Engineer: The target is the C-terminal thioredoxin-like domain of DipZ, and the binder is a 93-residue minibinder.
Target sequence: MEQAAGGQQDISPETYLGYMRAENFASGQAVNDTPTHYRAPATLALNDWGLNGRWTVGPESATLNAGGGHIVYRFHGRDLHLVLGPSKDGKPVRFRVTLDGKAPGDAHGTDVSPGGEGTVNEQRLYQLIRQRDSGDEYTFDIEFLDAGVSAYAFTFG
Starting binder sequence: GIEEFKKAMKGQSGPIQVFFMIAYHKLASFVEDNKGIKGSEKYKKLAKKLKKRLEKDYEKFLKDIKKNYSEKEVENAKEMKDLFFKLFDEEVQ

Predicted starting complex, target first:
């Protein structure tokens, strides 16, 4: 039965963080192009995402205005990638990733240590999570320790 | 080939660059994940399925770009689409 492509359709969709294409944003209504404090709900439905902290949501990306901001996403998939760019002054942005509140361990992607740490130093796709298989759902959380990062899009595999 | 595509992609604006960065990653992942069956009928069927999915993703992307961007940006997206799918065919043969 070709409905069995459901395994690929069960994988979380590409998700854009800028207001022109954003879907499933769970932190209330975006205040376009304006620094705003966002809160994500404590519990996210599958494929919902949110922001915590002071972010400016522009047409194509969300940009962190103060360190300690988070992006959270309840996903299903083997791989989680995020297109990120550093601050406009070129300074690296440090980050820490968790799955369901714990360090990713063996599920860490190539751009993240097993402890969940990494750095955004250029605009590109960052491979943050790589699991053995696309088993259970997880809540992904990335905390940016430094301000200025821009986040554009999630993609899953 | 790949260097021509990468050079063209770096010259693009934000949304076009982001879209094709993701598309290229999917192609590269497919090639790596399936290298053991390259040339088989199964590989060809999987590649064809990926191509159709990427074509659908592109059409959705194009609709979004047309709503909010200039005719020049739309033309740039179409040029990148042609380059990307040429690369796709070369890589999966």
């Amino acid at each position: 039965m070709e409905q069995a492509a459901g395994g690929q359709q069960d994988i979380s969709p590409e998700t854009y963080l800028g207001y022109m294409r954003a879907e499933n944003f769970a932190s209330g209504q975006a205040v376009n192009d304006t620094p705003t404090h966002y809160r994500a709900p404590a519990t996210l439905a599958l494929n919902d995402w949110g922001l915590n902290g002071r972010w400016t949501v522009g047409p194509e990306s969300a940009t962190l205005n103060a360190g300690g901001g988070h992006i959270v996403y309840r996903f299903h998939g083997r791989d989680l990638h995020l297109v990120l760019g550093p601050s406009k002054d070129g300074k690296p942005v440090r980050f820490r990733v968790t799955l369901d509140g714990k360090a990713p361990g063996d599920a860490h992607g190539t751009d993240v240590s097993p402890g969940g740490e990494g750095t955004v130093n250029e605009q590109r796709l960052y491979q943050l999570i790589r699991q053995r298989d696309s088993g259970d759902e997880y809540t992904f959380d990335i905390e940016f320790l430094d301000a200025g990062v821009s986040a554009y899009a999630f993609t899953f595999g | 080939g790949i260097e021509e595509f990468k050079k063209a992609m770096k010259g693009q604006s934000g949304p076009i660059q982001v879209f094709f960065m993701i598309a290229y990653h999917k192609l590269a992942s497919f090639v790596e994940d399936n290298k053991g069956i390259k040339g088989s009928e199964k590989y060809k069927k999987l590649a064809k399925k990926l191509k159709k999915r990427l074509e659908k993703d592109y059409e959705k992307f194009l609709k979004d770009i047309k709503k909010n961007y200039s005719e020049k940006e739309v033309e740039n997206a179409k040029e990148m689409k042609d380059l990307f799918f040429k690369l796709f065919d070369e890589e999966v043969q």
Every structure and every outcome discussed here is a computational prediction; none of it comes from a binding assay. The first variant carries two substitutions in the binder, G14K at the start of helix 2 and D64L on helix 3. What do they do?

Analyst: Together they are predicted to be beneficial, so both are carried forward. G14 has no steady contact with the target, whereas K14 hydrogen-bonds to target Q123 and packs against Q123 and Y152. On helix 3, D64 only grazes target R21, while L64 packs against it, and the binder's Y69 now also rests on target M20. A likely reason is reach: glycine has no side chain to offer, and leucine brings more nonpolar surface than aspartate. The pair is tested together, so neither change can claim the gain.

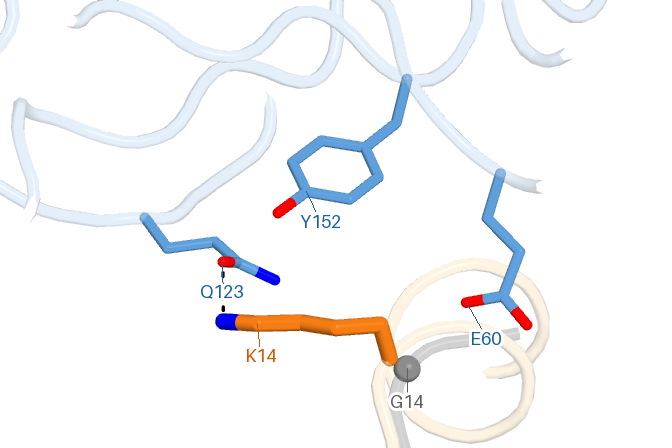
G14K in close-up, with the old residue in gray, the new one in orange and target residues E60, Q123 and Y152 in blue. Dashes in these pictures mark polar contacts in a single prediction; only those that persist from model to model count as bonds in the text.

Engineer: Next is M21L, in the middle of helix 2, on the face turned towards the target. How does swapping one nonpolar side chain for another fare?

Analyst: This single substitution is predicted to boost binding, and L21 joins the parent sequence. The contacts don't explain why. M21 packs against target Q123 and R124, while L21 keeps only R124. Leucine is less flexible than methionine, which may help, but that is an inference rather than something the contacts show.

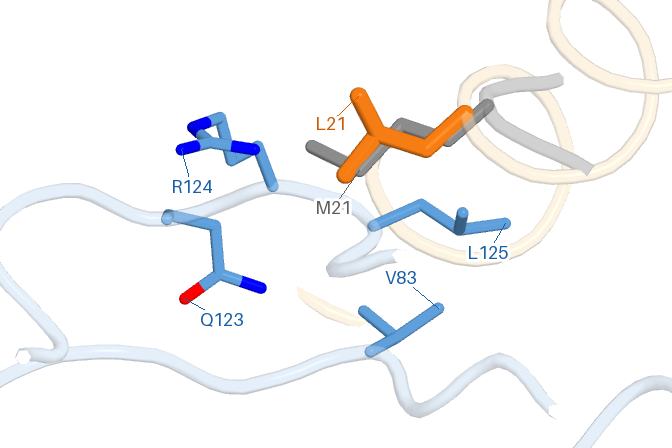
M21L in close-up, with target residues V83, Q123, R124 and L125.

Engineer: The next variant stays on helix 2 with V18M and I22P. In the parent sequence, what do those positions touch, and what happens when both change?

Analyst: The pair is predicted to be strongly deleterious, and the parent sequence stands. Before the change, V18 packs against target Y152, and I22 against V83 and T155. Afterwards the model can't place the binder reliably, so there are no new contacts worth reading. Proline tends to disrupt a helix, which makes I22P a plausible culprit, but V18M is not tested separately here.

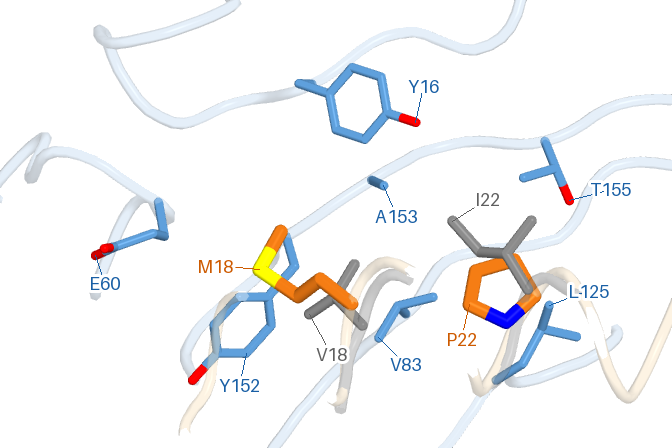
V18M and I22P laid onto the earlier design's pose, near target residues Y16, V83, Y152 and T155.

Engineer: Now K14G and L64D, which put the original residues back at both positions while keeping L21. What is the effect?

Analyst: A large loss: the variant is predicted to diminish binding severely, and K14 and L64 stay. G14 gives up the hydrogen bond to target Q123 and the packing on Y152, keeping only a faint touch on Q123. D64 still packs against target R21 but no longer reaches M20. Losing side-chain surface at both sites probably matters, though the cost can't be divided between them.

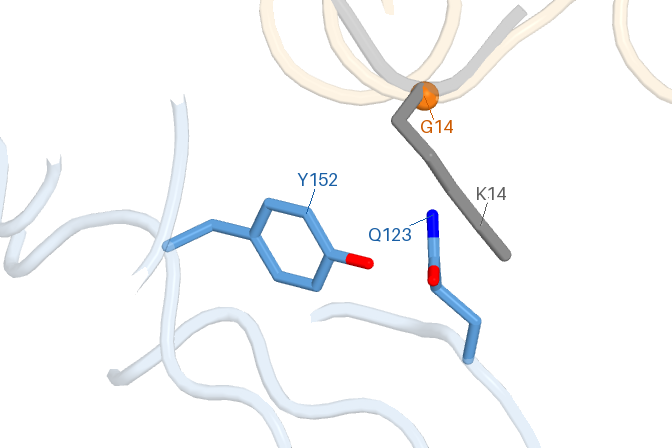
K14G in close-up, with target residues Q123 and Y152.

Engineer: Consider P15I, beside K14 on helix 2, together with E73V on helix 4. What changes?

Analyst: The double substitution is predicted to be beneficial, and both residues are carried forward. P15 and I15 both pack against target E60, and Y69 now packs there too. K14 loses its hydrogen bond to Q123, so the gain comes despite a lost polar contact. Residue 73 has no steady target contact in either form. Isoleucine's larger nonpolar side chain may help at position 15, but E73V isn't isolated.

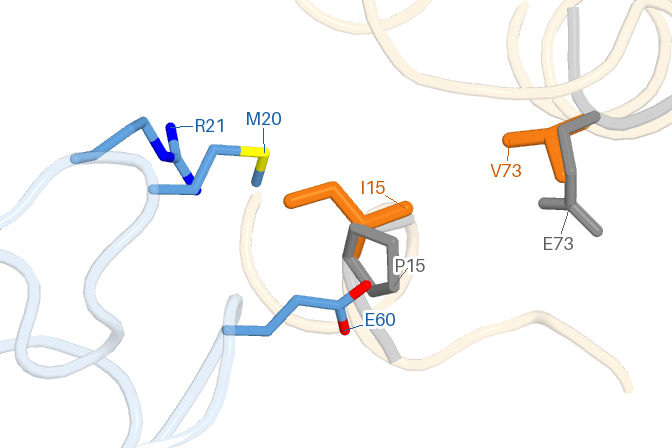
P15I and E73V, with target residues M20, R21 and E60.

Engineer: What if position 15 becomes acidic, with I15E, while L64M changes the contact on helix 3?

Analyst: That variant is predicted to be strongly deleterious and is dropped. E15 still lies against target E60, but now places a negative charge beside another one. M64 packs against R21 much as L64 does, and Q17 gains a hydrogen bond to Q123, which evidently doesn't rescue the design. The likely problem is trading a nonpolar side chain for a charged one at position 15, although L64M may contribute.

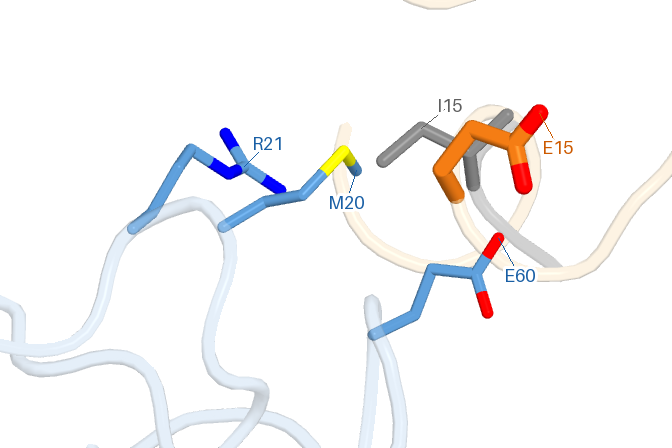
I15E in close-up, with target residues M20, R21 and E60.

Engineer: Three substitutions come next: A8V on helix 1, and H25N and S29L further along helix 2. How do they fare as a set?

Analyst: The set is predicted to boost binding, and all three enter the parent sequence. N25 keeps the hydrogen bond to target H81 and the packing on H81 and L125, losing only Q127. L29 lightly touches R78, D79, H81 and R130, where S29 has no steady contact. Nearby, the binder's E32 and D33 form salt bridges with target R130 and R78. Those opposite-charge pairs may account for some of the gain. Residue 8 doesn't touch the target steadily, and the three effects can't be separated.

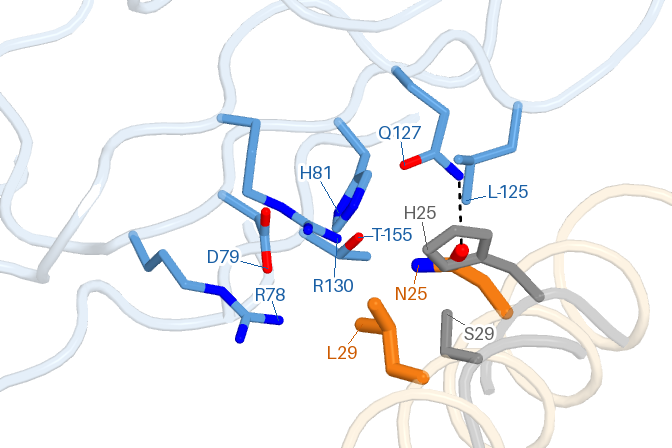
H25N and S29L, with target residues R78, D79, H81, L125 and R130.

Engineer: The next variant pairs I22M with L29R, both on helix 2. Does a longer side chain at each position help?

Analyst: No, it is predicted to be deleterious, so I22 and L29 remain. M22 leaves T155 and packs against target E14, Y16, V83 and A153, a broader set of contacts that brings no predicted benefit. R29 forms a salt bridge with D79 and packs on G157, but it also sits near R78 and R130. Repulsion between those positive charges is a possible reason, with I22M's share unknown.

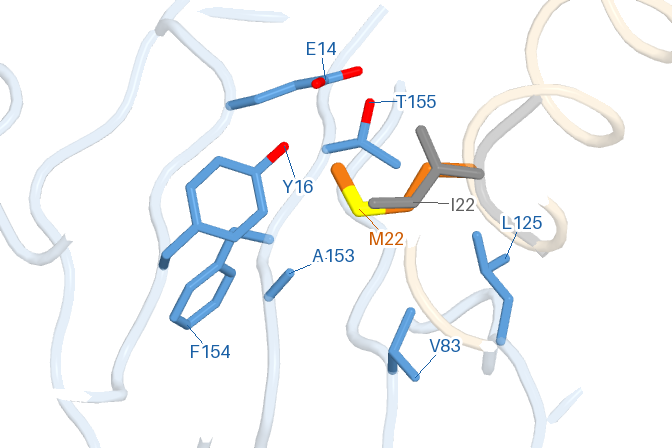
I22M in close-up, with target residues E14, Y16, V83, A153 and T155.

Engineer: What about V18Y on helix 2 with Y69R in the loop after helix 3?

Analyst: Binding is predicted to diminish sharply, and the parent sequence is unchanged. V18 normally packs against target Y152, while Y69 packs on M20 and E60 and hydrogen-bonds to E60. In the variant, the binder's placement is too uncertain to read contacts from. Losing Y69's aromatic side chain could be costly, but so could the much larger residue at 18, and the pair doesn't tell them apart.

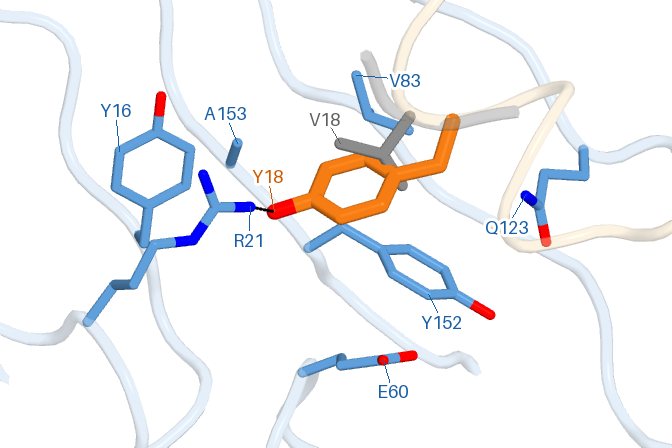
V18Y in close-up, with target residues Y16, V83, Q123 and Y152.

Engineer: Take K10R on helix 1 and I15D on helix 2. One keeps its charge and the other gains one. What is the result?

Analyst: The combination is predicted to be deleterious and goes no further. K10's salt bridge with target E122 disappears, even though arginine is also positive. D15 lies against E60 with a matching negative charge, L64 and Y69 both lose M20, and Y69 no longer packs on E60. As with I15E, a charged residue replacing isoleucine is a reasonable suspect, but the lost K10 contact may also count.

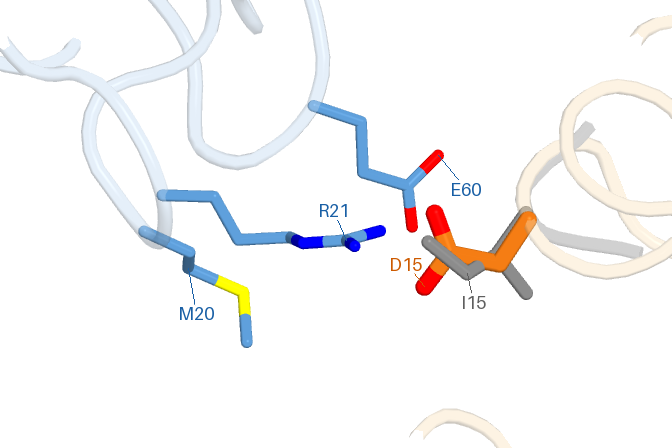
I15D in close-up, with target residues M20, R21 and E60.

Engineer: G36D falls in the loop after helix 2. Does a negative charge there matter?

Analyst: It is predicted to be neutral, and G36 is kept. Neither glycine nor aspartate makes a steady contact with the target, which fits the absence of any clear effect.

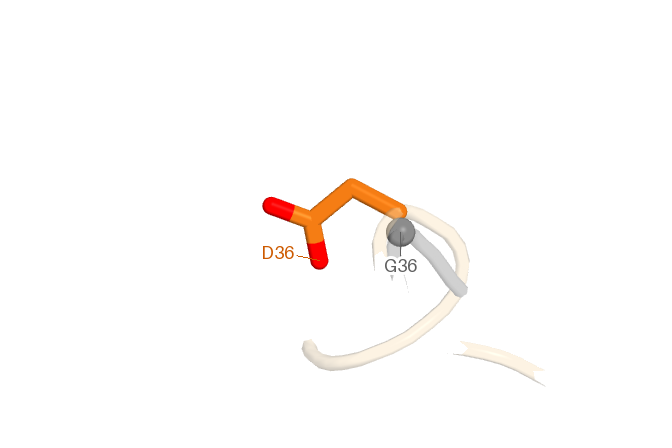
G36D in close-up, with no target residue close enough to be drawn.

Engineer: Now K26R on helix 2 and L46Y on helix 3. What do they change at the interface?

Analyst: Overall, very little: the variant is predicted to be neutral and isn't adopted. R26 preserves K26's salt bridge with target E14, as expected when positive charge is retained. Y46 loses L46's packing on E2, while the binder's R53 picks up a salt bridge with that same residue. One contact may offset the other.

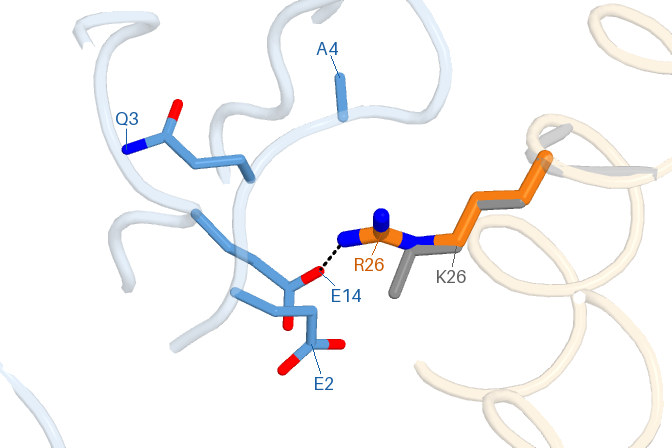
K26R in close-up, with target residues E2, Q3, A4 and E14.

Engineer: Position 22 returns with I22A, alongside K49E on helix 3. What does the smaller side chain do?

Analyst: The pair is predicted to be strongly deleterious, leaving I22 and K49 in place. I22 packs against target T155, but the variant has no reliably predicted pose in which to compare contacts. Alanine's loss of nonpolar bulk is the likelier cause, since K49 has no steady target contact, yet K49E isn't ruled out.

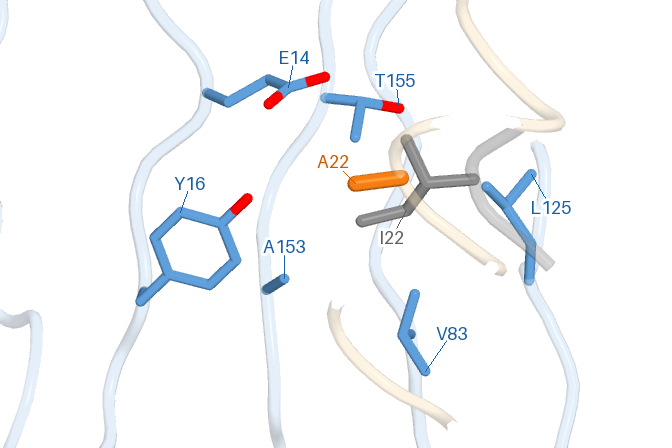
I22A in close-up, with target residues Y16, V83, L125, A153 and T155.

Engineer: I15K tests position 15 alone, this time with a positive charge facing target E60. Is opposite charge enough?

Analyst: Apparently not: this substitution is predicted to diminish binding, and I15 stays. K15 still packs against E60, but Y69 loses its packing there. Because this is a single change, the loss belongs to I15K. It suggests that nonpolar character matters at this position, beyond simply avoiding a negative charge.

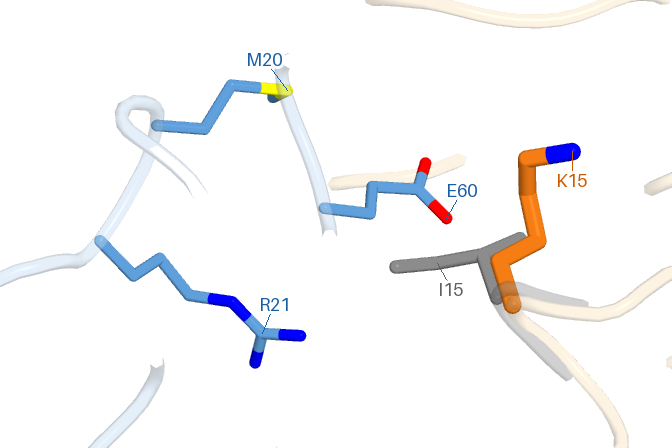
I15K in close-up, with target residues M20, R21 and E60.

Engineer: The next variant combines K14T and I15R on helix 2 with N68W near the end of helix 3. How does it compare?

Analyst: It is predicted to be deleterious, so none of the three is kept. T14 holds on to Y152 but loses Q123. R15 forms a salt bridge with E60, while Y69 stops packing there. W68 packs against M20, just as N68 does, and Q17 gains a hydrogen bond to Q123. The new polar contacts don't make up the difference; losing isoleucine's nonpolar surface may be part of it, though three changes are mixed together.

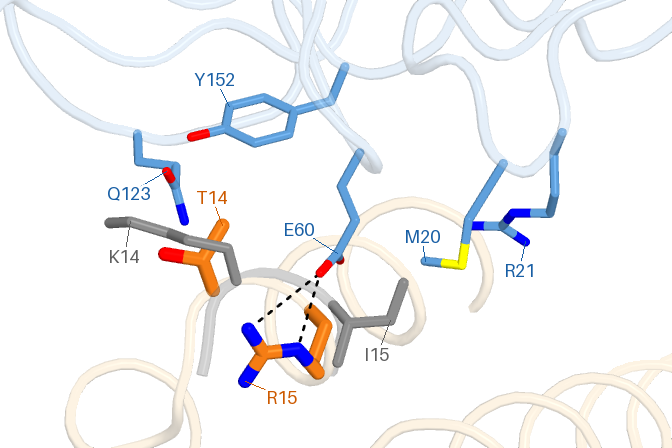
K14T and I15R, with target residues M20, E60, Q123 and Y152.

Engineer: Now I15K again, joined by K38R in the loop after helix 2. Does the company change the picture?

Analyst: The prediction is still deleterious, and the parent sequence holds. This time K15 forms a salt bridge with E60 as well as packing on it, but Y69 again loses its packing there. Residue 38 has no steady target contact as lysine or arginine. The result agrees with I15K alone: pairing with E60's charge doesn't seem to replace what isoleucine provides.

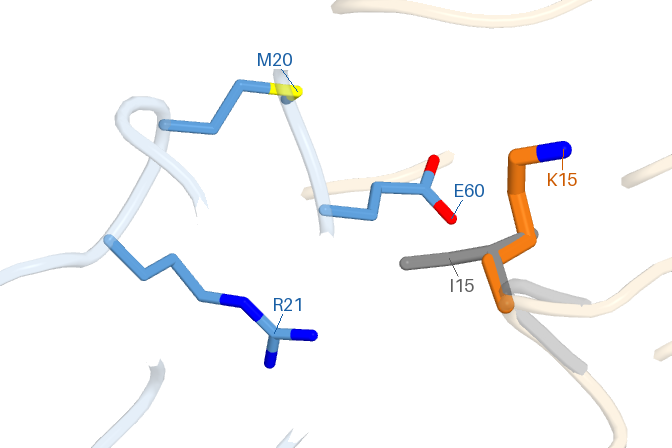
I15K in close-up, with target residues M20, R21 and E60.

Engineer: Finally, V18L on helix 2. Does a slightly larger nonpolar residue gain anything?

Analyst: It is predicted to be neutral, so V18 remains. L18 keeps the packing on target Y152 and adds Y16 and V83, but the extra contacts bring no clear benefit. Both side chains are nonpolar and fairly similar in size, which may be why the position tolerates the exchange.

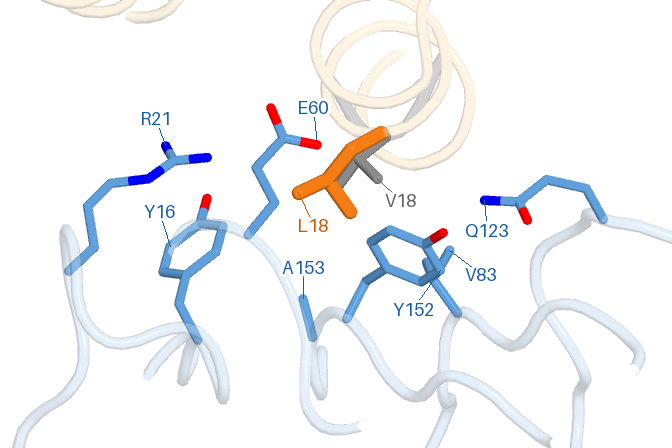
V18L in close-up, with target residues Y16, V83, Q123 and Y152.

Engineer: Which sequence is the overall best?

Analyst: It is the parent sequence carrying A8V, G14K, P15I, M21L, H25N, S29L, D64L and E73V, and it is predicted to bind far better than the starting design.
Final binder sequence: GIEEFKKVMKGQSKIIQVFFLIAYNKLALFVEDNKGIKGSEKYKKLAKKLKKRLEKDYEKFLKLIKKNYSEKVVENAKEMKDLFFKLFDEEVQ

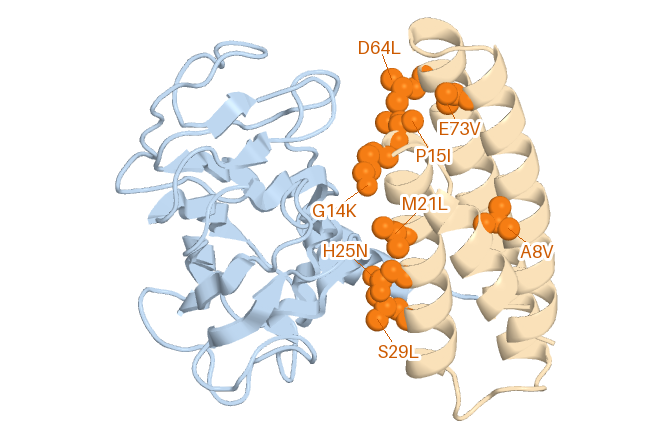
The whole final complex, with the target in pale blue, the binder in pale orange and the side chains that differ from the start as orange spheres.

Engineer: So what does this target want from a binder?

Analyst: The predictions favor a helix 2 that presents a mostly nonpolar face with polar and charged residues around it. Position 15 has the clearest lesson: isoleucine against target E60 is preferred, and lysine alone is worse. Acidic residues and arginine also fail there, though only alongside other changes. Position 22 favors isoleucine; proline, alanine and methionine all appear in losing pairs. Position 18 accepts valine or leucine against Y152, and leucine is favored over methionine at 21.

Around that face, K14 suits Q123 and Y152, and N25 suits H81 and L125. A positive residue at 26 pairs with E14, while E32 and D33 pair with R130 and R78. On the other side, L64 and Y69 cover M20, R21 and E60; keeping both is the cautious choice, since their replacements are never tested alone.

What to avoid is charge in place of isoleucine at 15, and probably helix-breaking or undersized residues at 22. Extra contacts or a new salt bridge don't guarantee a better prediction, and whether any of these designs really binds remains unknown.